Nanobody design against an HTH domain-containing protein from Mammaliicoccus

A tyrosine stands on one helix of this target, between a lysine and a glutamine, with leucines and a phenylalanine from another helical stretch nearby. The target is an HTH (helix-turn-helix) domain-containing protein from Mammaliicoccus, and the binder is a nanobody. Nothing here was tested at the bench: all structures and effects on binding come from a model.

Target sequence: METRDLNIVKILYQHQHEYMNSDAIAKLLGLSSKTIRSHIKIINEASNEYGFTILIKKSKGYQLQIMDEGLFNYFLNERFLKDENLNFNNQDSRIRYIMKKIIAG

Starting nanobody: DVQLVESGGGLVQPGGSLRLSCAASESNIFLYNWAWYRQGPGEQRELVAVILWYGSIKYADSVKGRFTISRDNAKNMVYLLMSNLRPEDTAVYYCNRVQGDPWGQGTQVTVSS

The predicted pose of the binder on its target:
Amino acid sequence: METRDLNIVKILYQHQHEYMNSDAIAKLLGLSSKTIRSHIKIINEASNEYGFTILIKKSKGYQLQIMDEGLFNYFLNERFLKDENLNFNNQDSRIRYIMKKIIAG
Amino acid sequence: DVQLVESGGGLVQPGGSLRLSCAASESNIFLYNWAWYRQGPGEQRELVAVILWYGSIKYADSVKGRFTISRDNAKNMVYLLMSNLRPEDTAVYYCNRVQGDPWGQGTQVTVSS
Repeated sequence: METRDLNIVKILYQHQHEYMNSDAIAKLLGLSSKTIRSHIKIINEASNEYGFTILIKKSKGYQLQIMDEGLFNYFLNERFLKDENLNFNNQDSRIRYIMKKIIAG
Repeated sequence: DVQLVESGGGLVQPGGSLRLSCAASESNIFLYNWAWYRQGPGEQRELVAVILWYGSIKYADSVKGRFTISRDNAKNMVYLLMSNLRPEDTAVYYCNRVQGDPWGQGTQVTVSS
């Protein structure tokens, strides 16, 4: 899943109690509404593997729905550090490198 | 890269409080994982607090219960509220995205009687 697709998922997760239209998402990401619509289609082709789906409602937009909390949390931890993987010792450069690789990933 | 400006440090007595601020040059700070770090005299920079993009928060054991990390997406600000300060909290404090940007100047916190 590309960085752009991850950012769309993040925005929908932050607003998971409401629908967001493509114009609102596009404004937040500095992209076109057409780009948002095409990428959401691509995201939804794979979303079941990650335990979510994006609900599409004409005239309202898009809403993230978590279908499997375990798979979704696993997806978050695979792409970002788990809380227990954070190192609060004098190894901050190592933890930053690990998180950087996961985020870029 | 994001430019980072830390502020809010100063001289405070033991038991005192300070709120540090981190101004980020990029909008939509909620898309990123943010952290506060500190570096005491003669010490390596250490991670103090993290707020993940989805809201999960973690602290170093040495500051748990005394420090609070937060963010304000409307203002593009990350904060560290420090309470019940101790002399060992004396350090230069830095904010950064966990992915790593060039370090800012930091803000000095000095806890001294």

Residues are numbered sequentially along each chain, not by an antibody scheme. At the start, the binder's CDR1 loop lies by target Lys10, Gln14 and Leu28, its CDR2 loop reaches target Tyr13, Leu76 and Phe80, and its framework rests on target Phe88. Each variant is compared with the parent sequence, meaning the best design up to that point.

The first variant has proline in place of Asn28 and tyrosine in place of Phe30, both in CDR1, and tryptophan in place of Tyr54 in CDR2. It is predicted to be a tighter binder than the starting design. Pro28 gives up a hydrogen bond to the backbone of target Leu28, while Tyr30 adds target Ile11 to the existing contact with Gln14. Trp54 keeps target Tyr13 and Leu76 and extends to Phe80 and Leu81. Covering more nonpolar surface plausibly helps, but the binder also shifts, and no replacement can take sole credit. All three are carried forward.

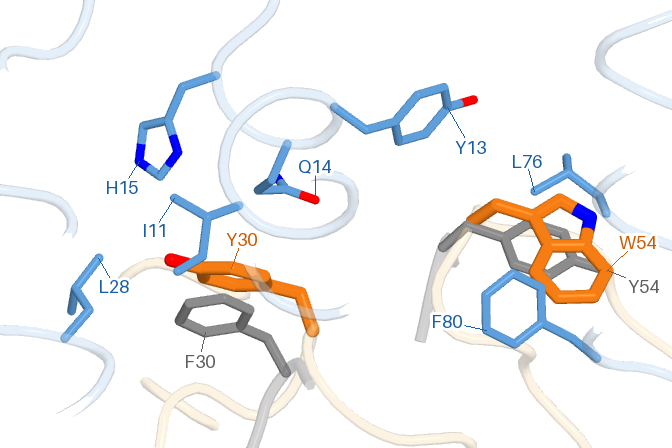
Tryptophan in place of Tyr54 and tyrosine in place of Phe30 near target Ile11, Tyr13, Gln14, Leu76 and Phe80, with old side chains gray, new ones orange and target residues blue. Here and below, any dashes link polar atoms that lie close in one sampled model; a bond that most other predictions lack is treated as absent in the text.

Tyrosine in place of Leu31 (CDR1), tryptophan in place of Tyr59 (CDR2) and threonine in place of Gln99 (CDR3) render the binder much less potent in the prediction. The model cannot place it reliably. Leu31 lay against target Lys10 and hydrogen-bonded to it through the backbone, whereas the other two only grazed the target. Crowding by the ring at 31 is one possible cause. The parent sequence stays.

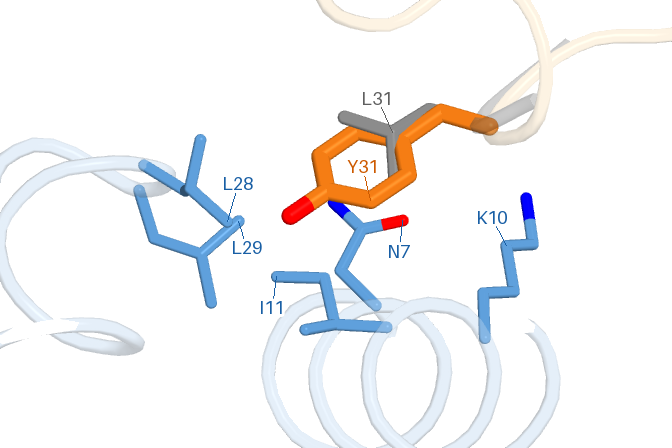
Tyrosine in place of Leu31, laid onto the parent pose beside target Asn7, Lys10 and Ile11.

With tyrosine in place of Trp53, in CDR2, the modelled grip is far looser than before, and the variant is dropped. The tryptophan spanned target Lys10, Tyr13, Leu76 and Phe80, but with tyrosine no dependable complex emerges. Since this is a lone replacement, it suggests that a smaller ring with a polar tip cannot fill the space between these helices.

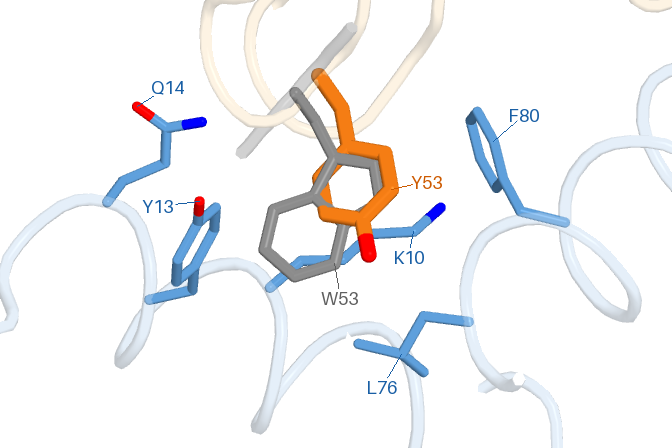
Tyrosine in place of Trp53, with target Lys10, Tyr13, Gln14, Leu76 and Phe80.

The variant with leucine in place of Trp54 probably binds worse, according to the model. Leucine keeps target Tyr13 but trades Leu76, Phe80 and Leu81 for Phe72, Asn73 and Asn77. The binder moves, and its Trp53 loses target Phe80. Being hydrophobic seems insufficient here without the breadth of the indole ring, and Trp54 stays.

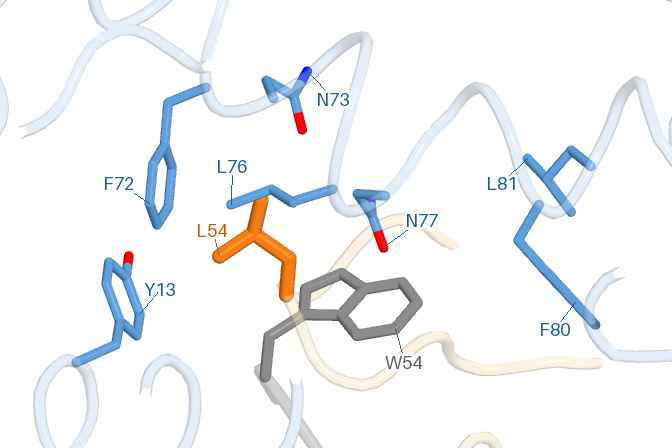
Leucine in place of Trp54 among target Tyr13, Phe72, Asn73, Leu76, Asn77, Phe80 and Leu81.

With aspartate in place of both Pro28 and Asn33 in CDR1, and isoleucine in place of Leu52 in CDR2, the binder is predicted to bind far less tightly. Its position becomes uncertain. Asn33 hydrogen-bonded to target Glu84, and Leu52 leaned on target Leu81. An aspartate beside Glu84 would bring two negative charges together, a likely but unisolated cause. None of the three is kept.

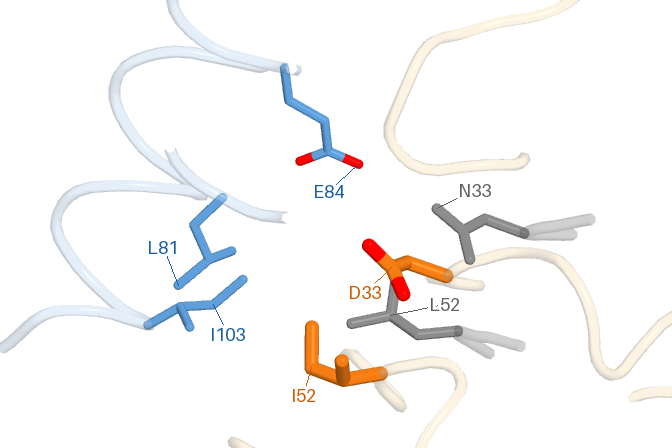
Aspartate in place of Asn33 and isoleucine in place of Leu52, near target Leu81 and Glu84.

Isoleucine in place of Tyr59 gives a binder computed to be about as tight as the parent sequence. The tyrosine only brushed target Phe88, and the isoleucine has no lasting contact. As the pose shifts, binder Val50 and Val98 leave target Leu86 and Val98 finds target Met99, with no net advantage. The parent sequence is retained.

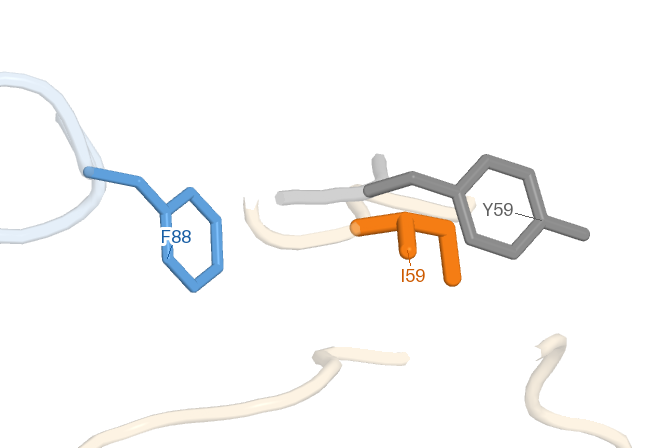
Isoleucine in place of Tyr59, with target Phe88.

Phenylalanine in place of Tyr59 renders the binder neither more nor less potent in the model, and is not adopted. Both rings skim target Phe88, so the hydroxyl group seems to contribute little.

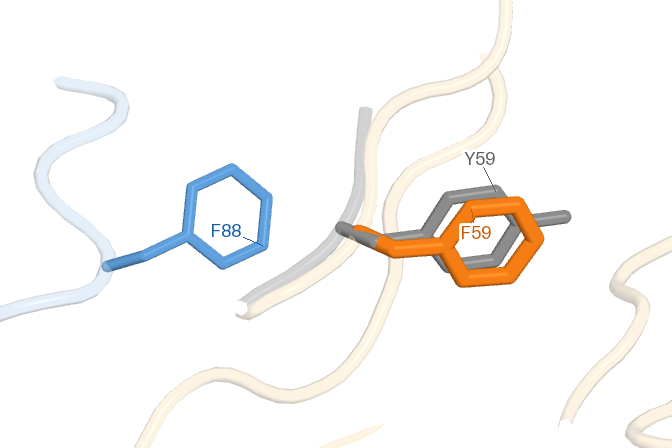
Phenylalanine in place of Tyr59, with target Phe88.

The next variant has three CDR2 replacements: phenylalanine in place of Leu52, arginine in place of Lys58 and asparagine in place of Tyr59. Its predicted grip is no tighter or looser than before. Phe52 keeps target Leu81 and adds Met99, Arg58 rests on target Phe88 as lysine did, and Asn59 remains marginal. An extra contact need not bring a gain, and the parent sequence stands.

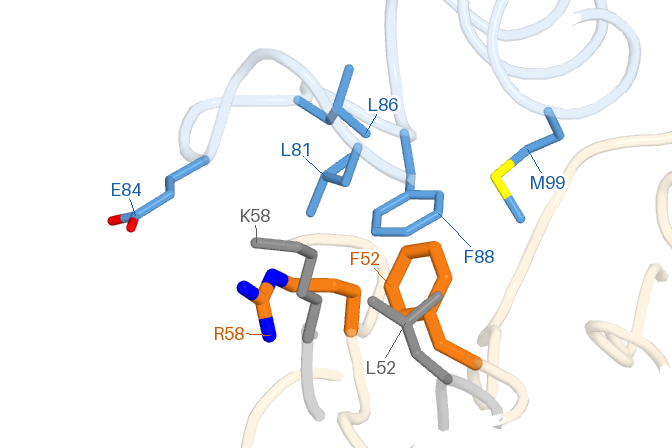
Arginine in place of Lys58 and phenylalanine in place of Leu52, with target Leu81, Glu84, Leu86, Phe88 and Met99.

A variant with phenylalanine in place of both Tyr30 and Trp53, plus arginine in place of Gln99, probably binds far worse, the model indicates. It has no trustworthy pose and is discarded. Tyr30 covered target Ile11 and Gln14, and Gln99 was peripheral. Shrinking Trp53 is the natural suspect, given the result with tyrosine alone, though the three effects cannot be separated.

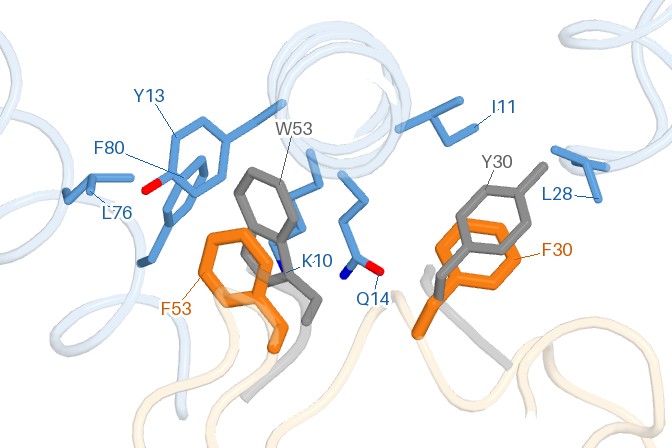
Phenylalanine in place of Trp53 and Tyr30, with target Lys10, Ile11, Tyr13, Gln14, Leu76 and Phe80.

With glutamine in place of Leu31, tyrosine in place of Trp53 and threonine in place of Tyr59, the binder is expected to bind much less tightly. Again no reliable arrangement is found, and the parent sequence stays. Leu31 and Trp53 both lay against target Lys10, but Tyr53 alone already caused such a loss, so little is learned about the other replacements.

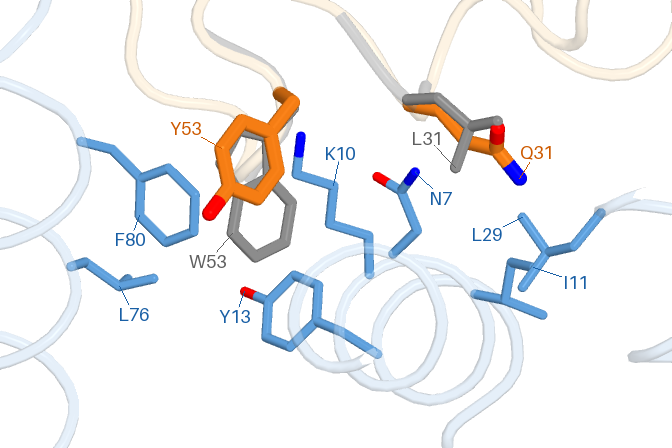
Tyrosine in place of Trp53 and glutamine in place of Leu31, laid onto the parent pose near target Asn7, Lys10, Tyr13, Leu76 and Phe80.

Arginine in place of Leu52 yields a binder predicted to be tighter than the parent sequence. The arginine still lies against target Leu81 and now forms a salt bridge with target Glu84, although binder Val98 loses target Leu86. Its hydrocarbon stem can do the leucine's job while its charged tip reaches the acid, which likely explains the gain. Arg52 is carried forward.

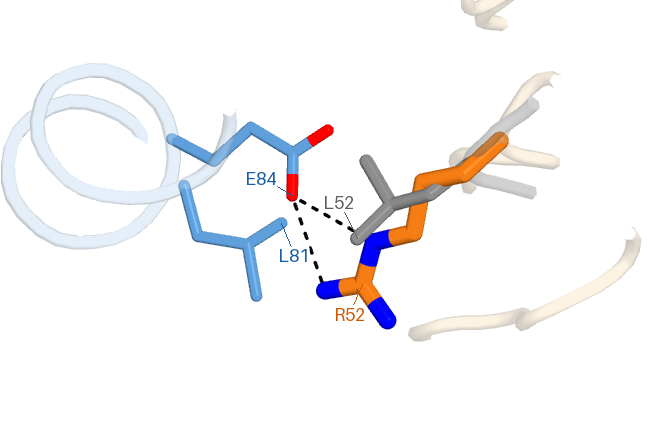
Arginine in place of Leu52, with target Leu81 and Glu84.

Isoleucine in place of Tyr59, now alongside Arg52, renders the binder more potent in the prediction. Either side chain only grazes target Phe88, and the one new feature, binder Asp61 near target Asp92, pairs like charges. The contacts do not explain the gain. This replacement was neutral earlier, so its value may depend on the surrounding sequence. Ile59 joins the parent sequence.

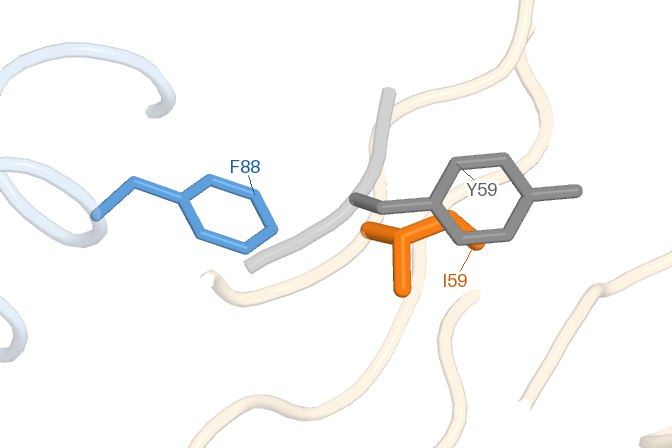
Isoleucine in place of Tyr59, beside target Phe88.

With aspartate in place of Pro28, proline in place of Tyr30 and isoleucine in place of Val50 (CDR2), the computed grip is much looser than before. The model settles on no pose, and the variant is dropped. Tyr30 covered target Ile11 and Gln14, while Val50 touched target Glu84 and Phe88. Proline removes the aromatic ring and may distort CDR1, but the other replacements could contribute.

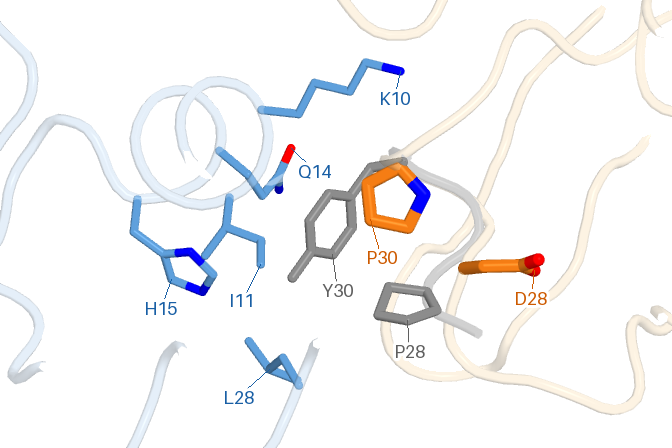
Proline in place of Tyr30 and aspartate in place of Pro28, laid onto the parent pose near target Ile11, Gln14, His15 and Leu28.

The variant with tyrosine in place of Val50, aspartate in place of Trp53 and arginine in place of Lys58 probably binds far worse, by the model's estimate. It cannot be placed with confidence and is not kept. Aspartate puts a small charged group where tryptophan covered target Tyr13, Leu76 and Phe80, presumably at a high cost. Tyr50 might also crowd target Phe88, and Arg58 might disturb the lysine's hydrogen bond to target Asn85.

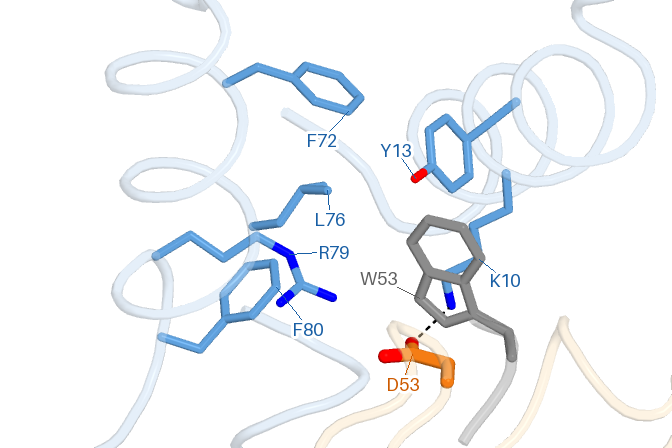
Aspartate in place of Trp53, with target Lys10, Tyr13, Leu76 and Phe80.

With arginine in place of Trp53 alone, the modelled binder appears to bind far less tightly, and has no credible pose. Arginine is long, but it lacks the broad nonpolar face that met target Tyr13, Leu76 and Phe80, and it would bring positive charge near target Lys10. Trp53 remains.

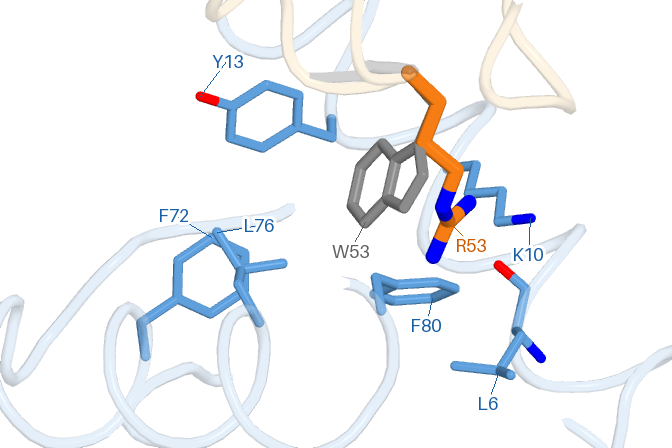
Arginine in place of Trp53, laid onto the parent pose among target Lys10, Tyr13, Leu76 and Phe80.

Glutamine in place of Trp54 gives a binder predicted to be much looser than the parent sequence. Glutamine holds on to target Tyr13 but not Leu76, Phe80 or Leu81. The pose shifts, breaking the salt bridge from binder Arg52 to target Glu84. Trp54, which is retained, thus seems to position its neighbors as well as cover nonpolar surface.

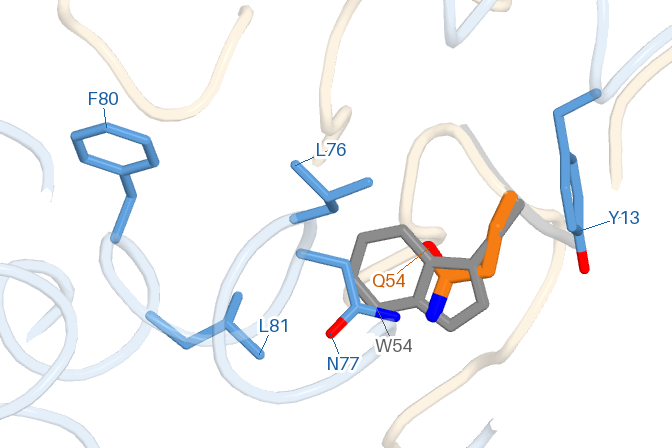
Glutamine in place of Trp54, with target Tyr13, Leu76, Asn77, Phe80 and Leu81.

Phenylalanine in place of both Tyr30 and Trp54, with glutamate in place of Arg52, renders the binder far less potent in the model. Phe30 preserves the contacts with target Ile11 and Gln14. In a shifted pose, however, Glu52 loses target Leu81 and Glu84, and Phe54 meets only target Tyr13 and Asn77. The reversed charge and the smaller ring at 54 may both matter. The parent sequence is unchanged.

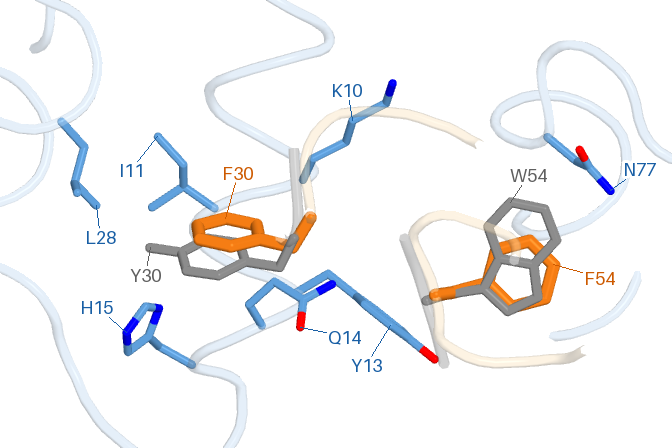
Phenylalanine in place of Trp54 and Tyr30, with target Ile11, Tyr13, Gln14 and Asn77.

With threonine in place of Ile57 in CDR2, and asparagine in place of Gln99 and glutamate in place of Asp101 in CDR3, the predicted grip is tighter than before. None of the new side chains touches the target consistently, and the hydrogen bond from Gln99 to target Asp83 is lost. Binder Leu47 and Val50 settle onto target Leu86, while Val50 leaves target Glu84 and Phe88. Any benefit seems indirect and cannot be assigned to one replacement. All three are carried forward.

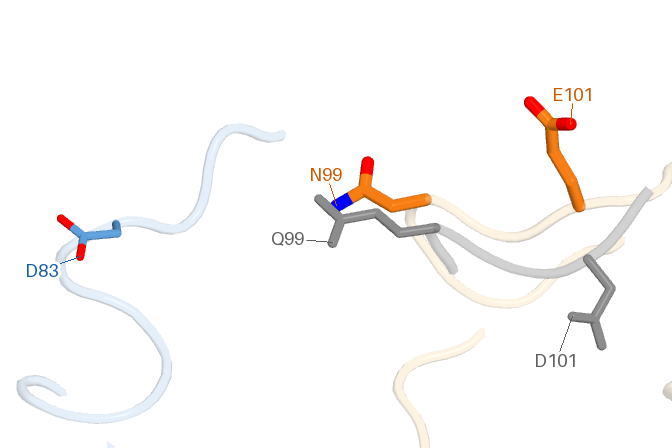
Asparagine in place of Gln99 and glutamate in place of Asp101, with target Asp83.

The variant with leucine in place of Trp54, tryptophan in place of Lys58 and glutamine in place of Ile59 probably binds much worse, going by the prediction. It lacks a dependable pose and is set aside. Leucine alone at 54 already lost target Leu76, Phe80 and Leu81, and a bulky ring at 58, where lysine lay on target Phe88, may add to the damage.

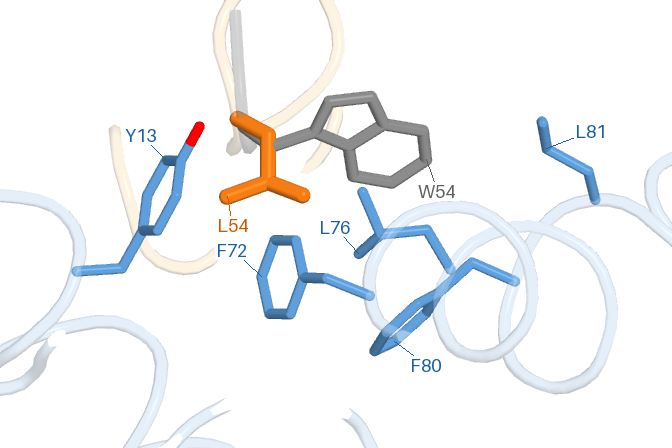
Leucine in place of Trp54, laid onto the parent pose with target Tyr13, Leu76, Phe80 and Leu81.

The best design overall therefore carries Pro28, Tyr30, Arg52, Trp54, Thr57, Ile59, Asn99 and Glu101. It is predicted to bind far better than the starting nanobody, with moderate confidence in the modelled interface.

Final nanobody: DVQLVESGGGLVQPGGSLRLSCAASESPIYLYNWAWYRQGPGEQRELVAVIRWWGSTKIADSVKGRFTISRDNAKNMVYLLMSNLRPEDTAVYYCNRVNGEPWGQGTQVTVSS

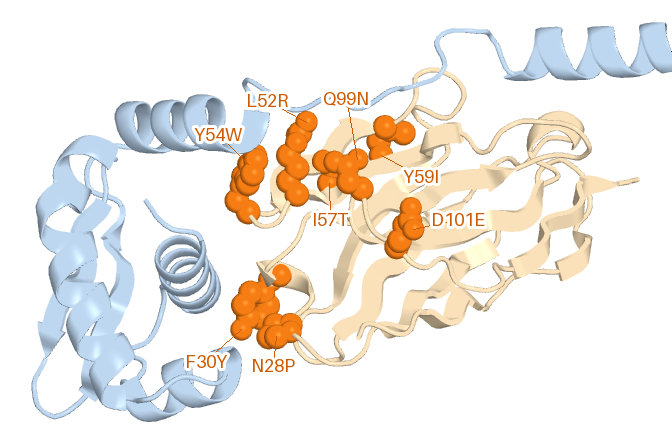
The final complex, with the target pale blue, the binder pale orange and side chains that differ from the start as orange spheres.

Above all, the predictions favor two adjacent tryptophans in the binder: Trp53 against target Lys10, Tyr13, Leu76 and Phe80, and Trp54 against target Tyr13, Leu76, Phe80 and Leu81. Beside them, position 52 benefits from a long, positive side chain that lies on target Leu81 and pairs with Glu84.

Other contacts have less direct support. In CDR1, an aromatic ring at 30 covers target Ile11, Gln14 and His15, and Leu31 meets target Asn7 and Lys10. Binder Leu47, Val50, Lys58 and Ala60 offer nonpolar surface to target Leu86 and Phe88. The binder's framework Glu43, Glu46 and Glu88, never varied, form salt bridges with the target's basic patch of Arg94, Arg96 and Lys100. Position 59 tolerates several side chains, with isoleucine favored once Arg52 is present.

The predictions argue most clearly against smaller or charged side chains at binder position 53 and smaller or polar ones at 54. More tentatively, since those replacements came in groups, they discourage acids at 33 or 52 near target Glu84, a proline at 30 and giving up the leucine at 31.